A binder for this bacterial metallopeptidase family protein faces a chemically mixed surface. Aromatic rings, histidines and charged side chains lie close together on helices and loops, and any polar group the binder covers gives up contact with water. The problem is to fit that shape while making up for the loss.

The target sequence: MPIVPGQSGPRPAWYRRLPPALRRVAAASDRVPTLPLNAGPSLRALVARLPSALATGRPGPVQVVAQELAEGICRALGVPPVVVRVERRRPPLHGGELQGLYEATDRRSRPRVTVWMLTAKRGQVVAYRTFLRTLLHELCHHLDYDLLRLRDSLHTQGFYQRESSLFHALDAGRVDAPTSIEG

The starting design, a 90-residue minibinder: MSEEEELEKLAEELKKILVKRLEELAEEKGLEDYLPIHVGKGAVYVPLFDEDGDVKFHAGVNVPEMAKTKEDVKKFFEELYEEVEEELNR

Backbone model:
């Protein structure tokens, strides 16, 4: 039973702070609340491997799974793949927690996504849902540029709706019962 | 030296203060593990997700994209805090 993406209430106030050109980008982003990912058996199998890969505590096994997952998603959505790097710990930033990074490189290289395995505060391996959501978050920047052809990849309501759309398509294939709360 | 550099410098100072205030707010509400705070250069975003993982609320400031004056920077960072506080009180 699909859940209709909840879009209620007014748009965030910060849209009004944007210059007109970026407001148009935000509007275009918001017109695409879902992505049509049909997660077949191979993608679902990759997602199912994430918890045990994460449990190794080693970036290598996690990176193999994450790279294959990103490639499968890109192929299913008809865009070029990205390079995925998984590393253990990133130096702390000025407050907050940053678990991933998207970098558009020059035209001769594929873009990069980096995801860090350990929480900044406690140095513990991130939960499966956190890792997957972070990977998809960074991948959504790639999709904003290469699938949606947006000039900028803003953190709009549409951006987060698309991220959640991908998460649900992939997570629904797990055999585990949903846990109550994950970030 | 430039006005843009001065705005970014102010934004970094206010970012540190805002993040600390948001962390204290989350602790007060018992939500330390549930309030994501995403930071970047001159930027803070707070997406809130429901139990199903769907976005229900988001607020953000990105000084390079949004602010023209020091008053903008101060106002936008304070408004972000107020928006999050209001949302957590619903």
């Amino acid at each position: 039973m699909p859940i209709v993406p909840g879009q209620s209430g007014p748009r965030p106030a910060w849209y009004r702070r944007l210059p007109p050109a970026l407001r148009r980008v935000a509007a275009a982003s918001d017109r695409v609340p879902t992505l049509p990912l049909n997660a077949g058996p191979s993608l679902r199998a990759l997602v199912a491997r994430l918890p045990s890969a994460l449990a190794t505590g080693r970036p290598g096994p996690v990176q193999v799974v994450a790279q294959e997952l990103a490639e499968g998603i890109c192929r299913a959505l008809g865009v070029p793949p990205v390079v995925v790097r998984v590393e253990r710990r990133r130096p702390p930033l000025h407050g907050g927690e940053l678990q991933g990074l998207y970098e558009a490189t020059d035209r001769r290289s594929r873009p990069r996504v980096t995801v860090w395995m350990l929480t900044a505060k406690r140095g513990q391996v991130v939960a499966y849902r956190t890792f997957l959501r972070t990977l998809l978050h960074e991948l959504c920047h790639h999709l904003d540029y290469d699938l949606l052809r947006l000039r900028d990849s803003l953190h709009t309501q549409g951006f987060y709706q698309r991220e959640s759309s991908l998460f649900h398509a992939l997570d629904a294939g797990r055999v585990d019962a949903p846990t109550s709360i994950e970030g | 030296m430039s006005e843009e550099e001065e705005l970014e410098k102010l934004a970094e100072e206010l970012k540190k203060i805002l993040v600390k205030r948001l962390e204290e707010l989350a602790e007060e509400k018992g939500l330390e593990d549930y309030l994501p705070i995403h930071v970047g250069k001159g930027a803070v975003y707070v997406p809130l997700f429901d139990e199903d993982g769907d976005v229900k609320f988001h607020a953000g400031v990105n000084v390079p994209e949004m602010a023209k004056t020091k008053e903008d920077v101060k106002k936008f960072f304070e408004e972000l805090y107020e928006e999050v506080e209001e949302e957590l009180n619903r």

Every structure here is a computational prediction, and every outcome is calculated from its interface rather than measured. Each variant is made from the working design, the best so far, and compared with it.

Q: In the binder's second helix, F76 rests against target R17. What comes of swapping F to Q at position 76?

A: The swap is computed to be neutral, so F76 stays. Glutamine still packs against R17, suggesting that this contact does not require a ring.

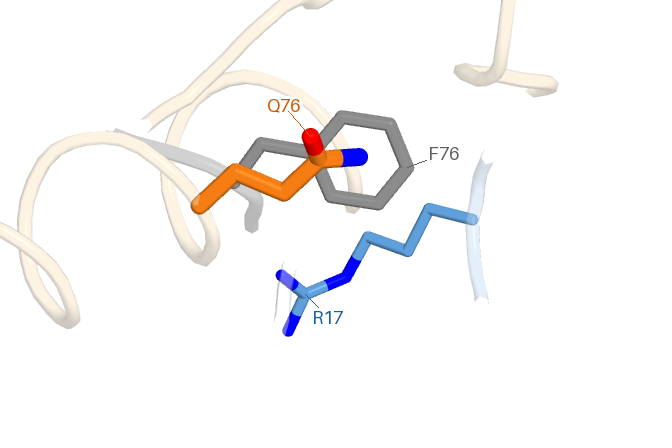
F to Q at position 76 beside target R17, with the old side chain gray, the new one orange and the target residue blue. Only one of the repeated predictions is pictured each time, with dashes for its possible hydrogen bonds; the description keeps to bonds found in a majority of the models.

Q: Binder loop residue D52 hydrogen-bonds through its backbone to target H168. What about D to N at position 52?

A: The prediction is essentially unchanged, and D52 is kept. N52 only grazes H168, so the original bond may contribute little.

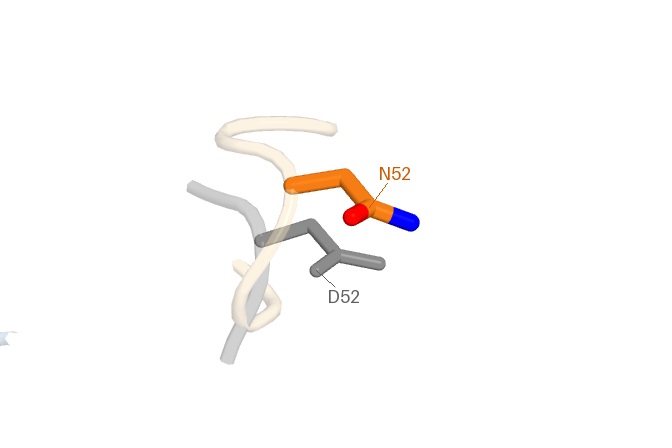
D to N at position 52, with no target residue near enough to draw.

Q: H58, on the binder's third strand, touches target P12, W14, T156, Q157 and Y160, and hydrogen-bonds to the Q157 backbone. How does H to F at position 58 fare?

A: It is computed to be unfavorable and is dropped. The binder shifts, and phenylalanine touches only W14 and Y160. Its ring lacks histidine's hydrogen-bonding nitrogens, which probably matters in this partly polar pocket.

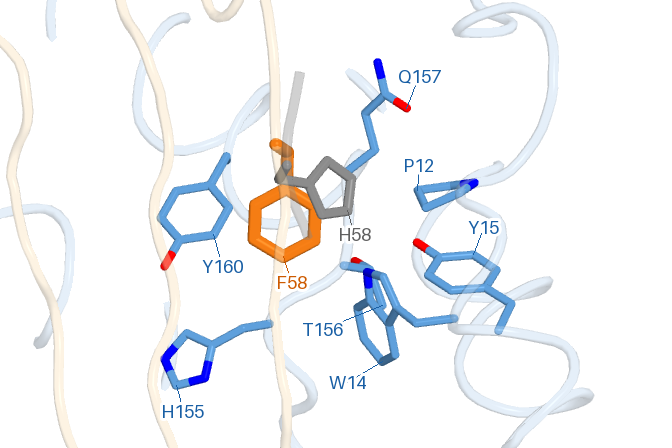
H to F at position 58 among target residues including P12, W14, Q157 and Y160.

Q: Binder P47, on the second strand, lies against target Y160, while binder F76 meets target R17. What if we combine P to E at position 47 with F to L at position 76?

A: Together they are computed to be unfavorable, and neither is kept. In a shifted pose, L76 still contacts R17. E47 retains Y160 and hydrogen-bonds to target H137, but sits near the negative target E163. Repulsion is plausible, though the swaps' effects cannot be separated.

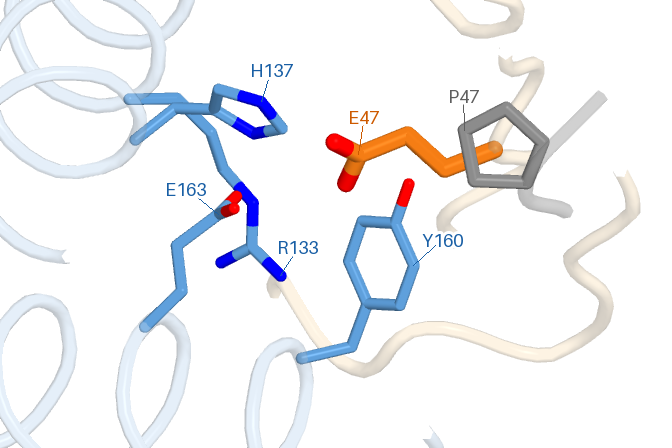
P to E at position 47 with target R133, H137, Y160 and E163.

Q: Binder H58 sits among target P12, W14, T156, Q157 and Y160. What does H to Y at position 58 do?

A: This variant is computed to be strongly unfavorable, so histidine remains. No reliable pose emerges, leaving no contacts to interpret. Tyrosine may simply be too bulky here.

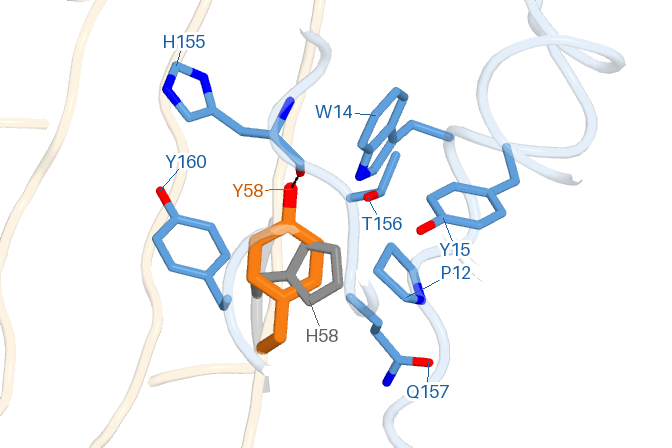
H to Y at position 58, with target neighbors including W14, H155, Q157 and Y160.

Q: Binder loop residue E65 leans on target L22. What follows from E to Q at position 65?

A: The swap is computed to be strongly favorable, and Q65 enters the working design. It touches the same L22, so the contacts do not explain the gain. One possibility is that a neutral amide costs less than a charged carboxylate to place against a greasy leucine.

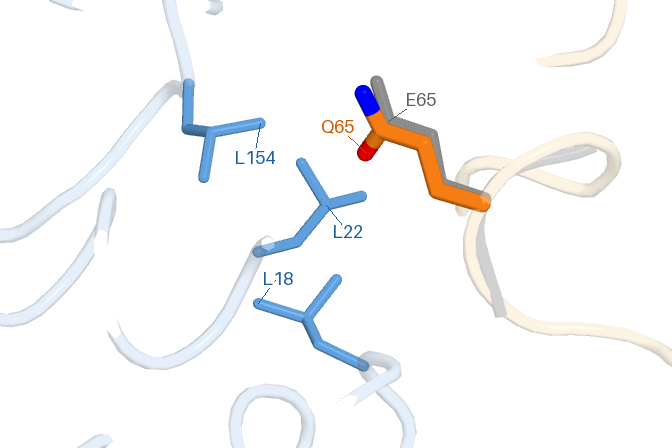
E to Q at position 65 near target L18, L22 and L154.

Q: On the binder's first strand, H38 contacts target H137. How about H to N at position 38?

A: The computed result is about even, and H38 stays. Asparagine keeps the H137 contact and hydrogen-bonds to target Y160. Other contacts come and go, including a loss between binder F49 and Y160, and the changes may cancel.

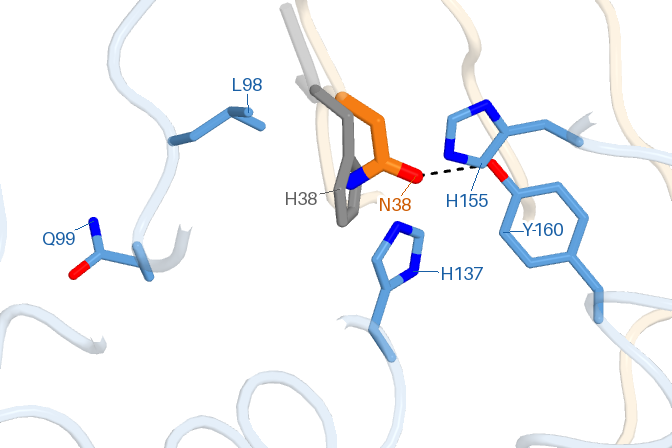
H to N at position 38 with target L98, Q99, H137, H155 and Y160.

Q: Binder loop residue K41 has no consistent partner, while Y45 on the second strand touches target H155. What happens with K to E at position 41 plus Y to H at position 45?

A: The pair is computed to be unfavorable and is set aside. E41 finds no steady partner either, and H45 touches target W14 and H155. The binder moves and its H58 loses a hydrogen bond to target Q157, a possible cost that cannot be assigned to either swap alone.

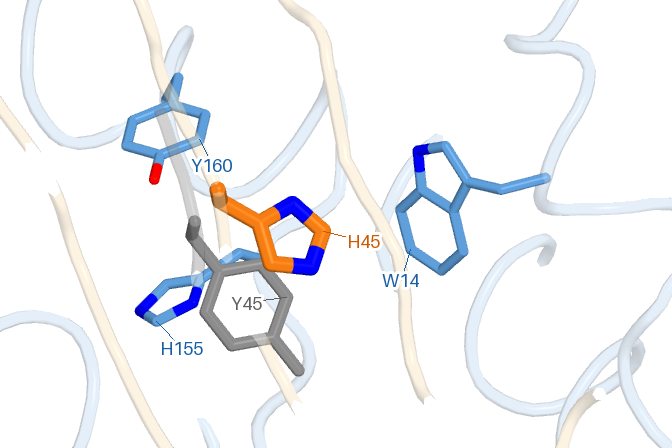
Y to H at position 45 beside target W14, H155 and Y160.

Q: E79, in the binder's second helix, forms a salt bridge with target R17. What is the effect of E to R at position 79?

A: Reversing the charge is computed to be unfavorable, so E79 is retained. R79 puts a positive charge beside R17, likely replacing attraction with repulsion.

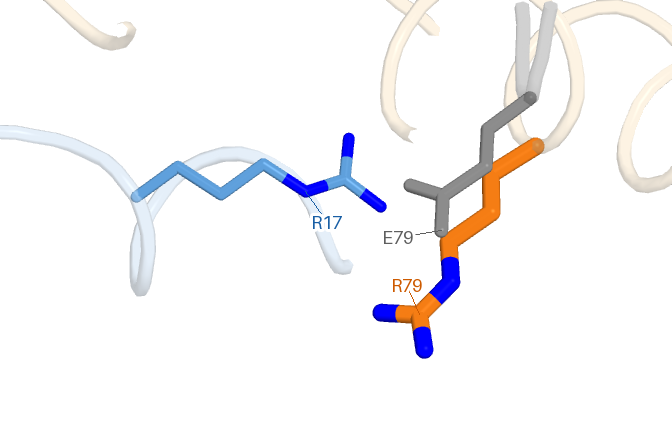
E to R at position 79 next to target R17.

Q: Binder F76 also lies against target R17. Where does F to S at position 76 lead?

A: To a variant that is computed to be unfavorable and is not kept. Serine scarcely reaches R17, the pose moves, and binder H58 and M66 lose their packing against target W14 and L18, respectively. Since glutamine is tolerated here, length seems to matter more than aromaticity.

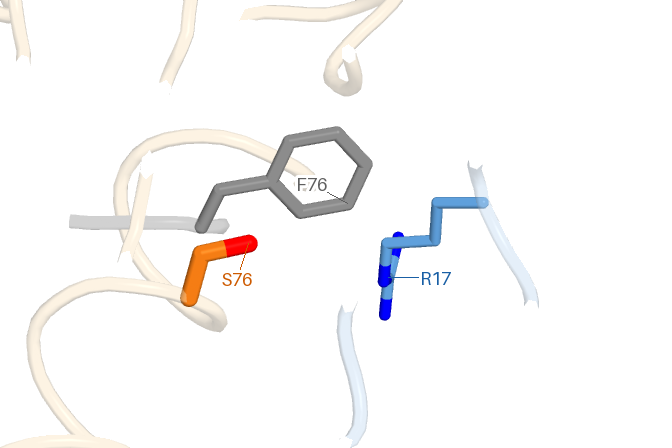
F to S at position 76 alongside target R17.

Q: Binder H58 hydrogen-bonds to target Q157 and nestles against it and P12, W14, T156 and Y160. What about H to K at position 58?

A: Lysine is computed to be strongly unfavorable and is discarded. The binder cannot be placed with confidence, so any explanation is tentative, but a long, charged chain may fit this pocket poorly.

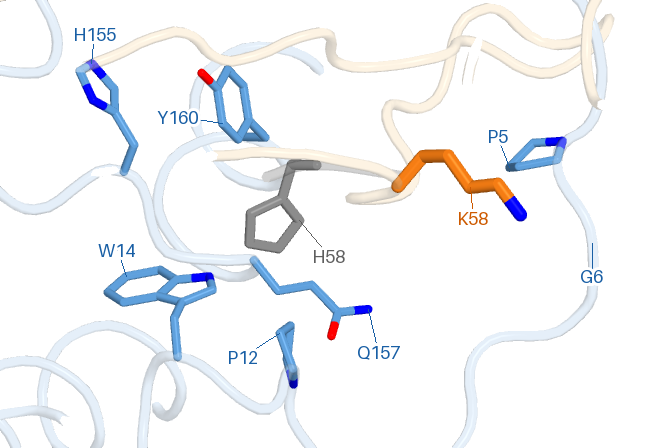
H to K at position 58 amid target residues including P12, W14, H155, Q157 and Y160.

Q: Starting from those same H58 contacts, how does H to N at position 58 turn out?

A: It is computed to be favorable, and N58 joins Q65 in the working design. Asparagine packs against target P12 and Y160 and hydrogen-bonds to W14, Q157 and the H155 backbone. A compact amide, able both to donate and to accept hydrogen bonds, probably satisfies the pocket's polar groups without crowding them.

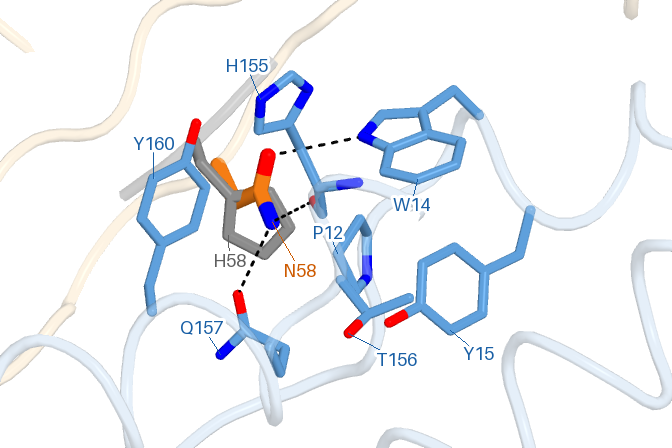
H to N at position 58 amid target residues including P12, W14, H155, Q157 and Y160.

Q: Binder loop residue D50 makes no lasting contact with the target. What does D to E at position 50 bring?

A: The swap is computed to be neutral, leaving D50 in place. E50 also lacks a steady partner, which may be why lengthening the acid matters so little.

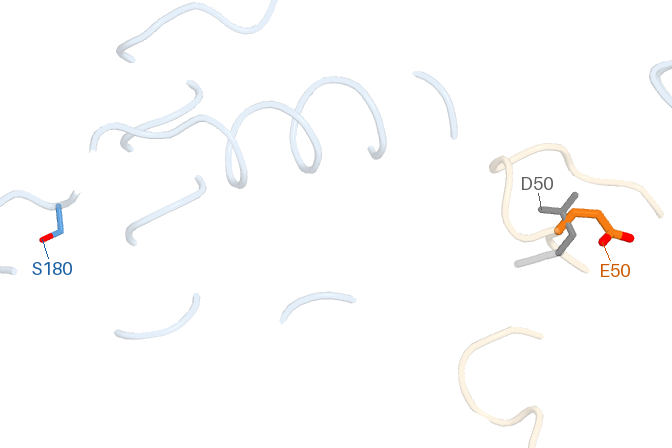
D to E at position 50 with target S180.

Q: Binder N58 engages target P12, W14, H155, Q157 and Y160, and binder F76 covers target R17. What results from N to Y at position 58 with F to S at position 76?

A: The combination is computed to be strongly unfavorable, and both swaps are dropped. In an altered pose, S76 hydrogen-bonds to R17. Y58 touches target P12, T156, Q157 and Y160 and keeps the H155 backbone bond, but loses the bonds to W14 and Q157. Each new residue fares poorly alone in earlier variants, so both may contribute.

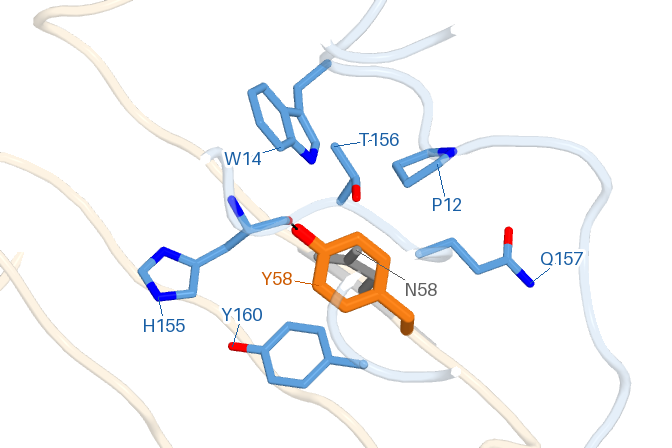
N to Y at position 58 with target P12, W14, H155, T156, Q157 and Y160.

Q: Binder E23, in the first helix, and D33, in a loop, both sit near target E97. D33 also touches target T119 and forms a salt bridge with target R122. How do E to K at position 23 and D to E at position 33 fare together?

A: They are computed to be favorable, and both enter the working design. K23 forms a salt bridge with E97, while E33 leaves the old partners and just brushes target R129. Relief of repulsion around E97 is a likely reason, although neither swap is tested alone.

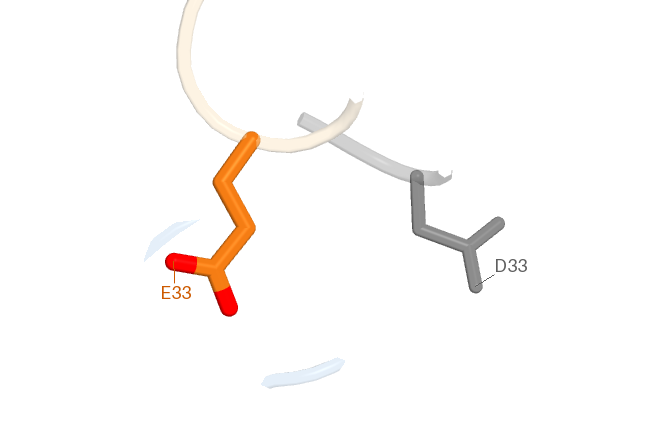
D to E at position 33, with the old binder overlaid on the new pose and no target residue near enough to draw.

Q: In this working design, binder F76 still rests on target R17. What does F to S at position 76 do here?

A: It is again computed to be unfavorable, and F76 stays. Serine makes only glancing contact with R17, apparently too short to pack along it.

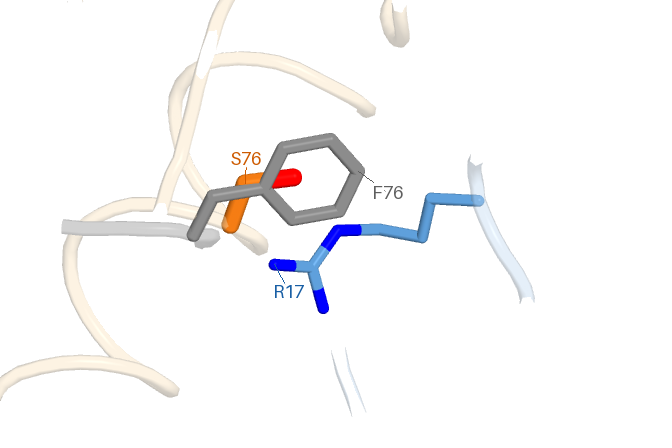
F to S at position 76, shown with target R17.

The best design overall carries K23, E33, N58 and Q65. It is computed to be far more favorable than the start, and its interface is predicted with confidence.

Its sequence: MSEEEELEKLAEELKKILVKRLKELAEEKGLEEYLPIHVGKGAVYVPLFDEDGDVKFNAGVNVPQMAKTKEDVKKFFEELYEEVEEELNR

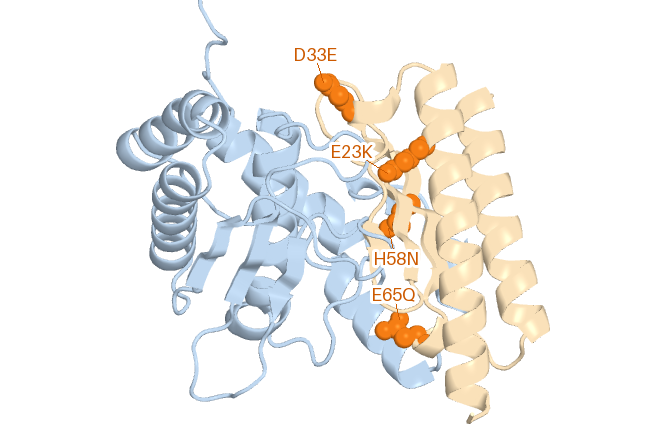
The whole final complex, with the target pale blue, the binder pale orange and side chains that differ from the start as orange spheres.

The predictions favor a compact, neutral hydrogen-bonding side chain at binder position 58, facing target P12, W14, H155 and Y160, with asparagine the best of those tried. At binder position 65, they prefer glutamine to glutamate against target L22. Target R17 is best served by an acid at binder position 79 and a side chain long enough to pack at 76. Near target E97, they appear to favor a positive charge at binder position 23, though that evidence comes from a paired swap.

Around these sites, the modelled interface gathers binder H38, P47, F49 and V55 against target Y160, and binder Y45 and M66 against target W14. The choices to avoid, according to the predictions, are large rings or lysine at position 58, serine at 76, and like charges facing target R17 or, more tentatively, E97 and E163.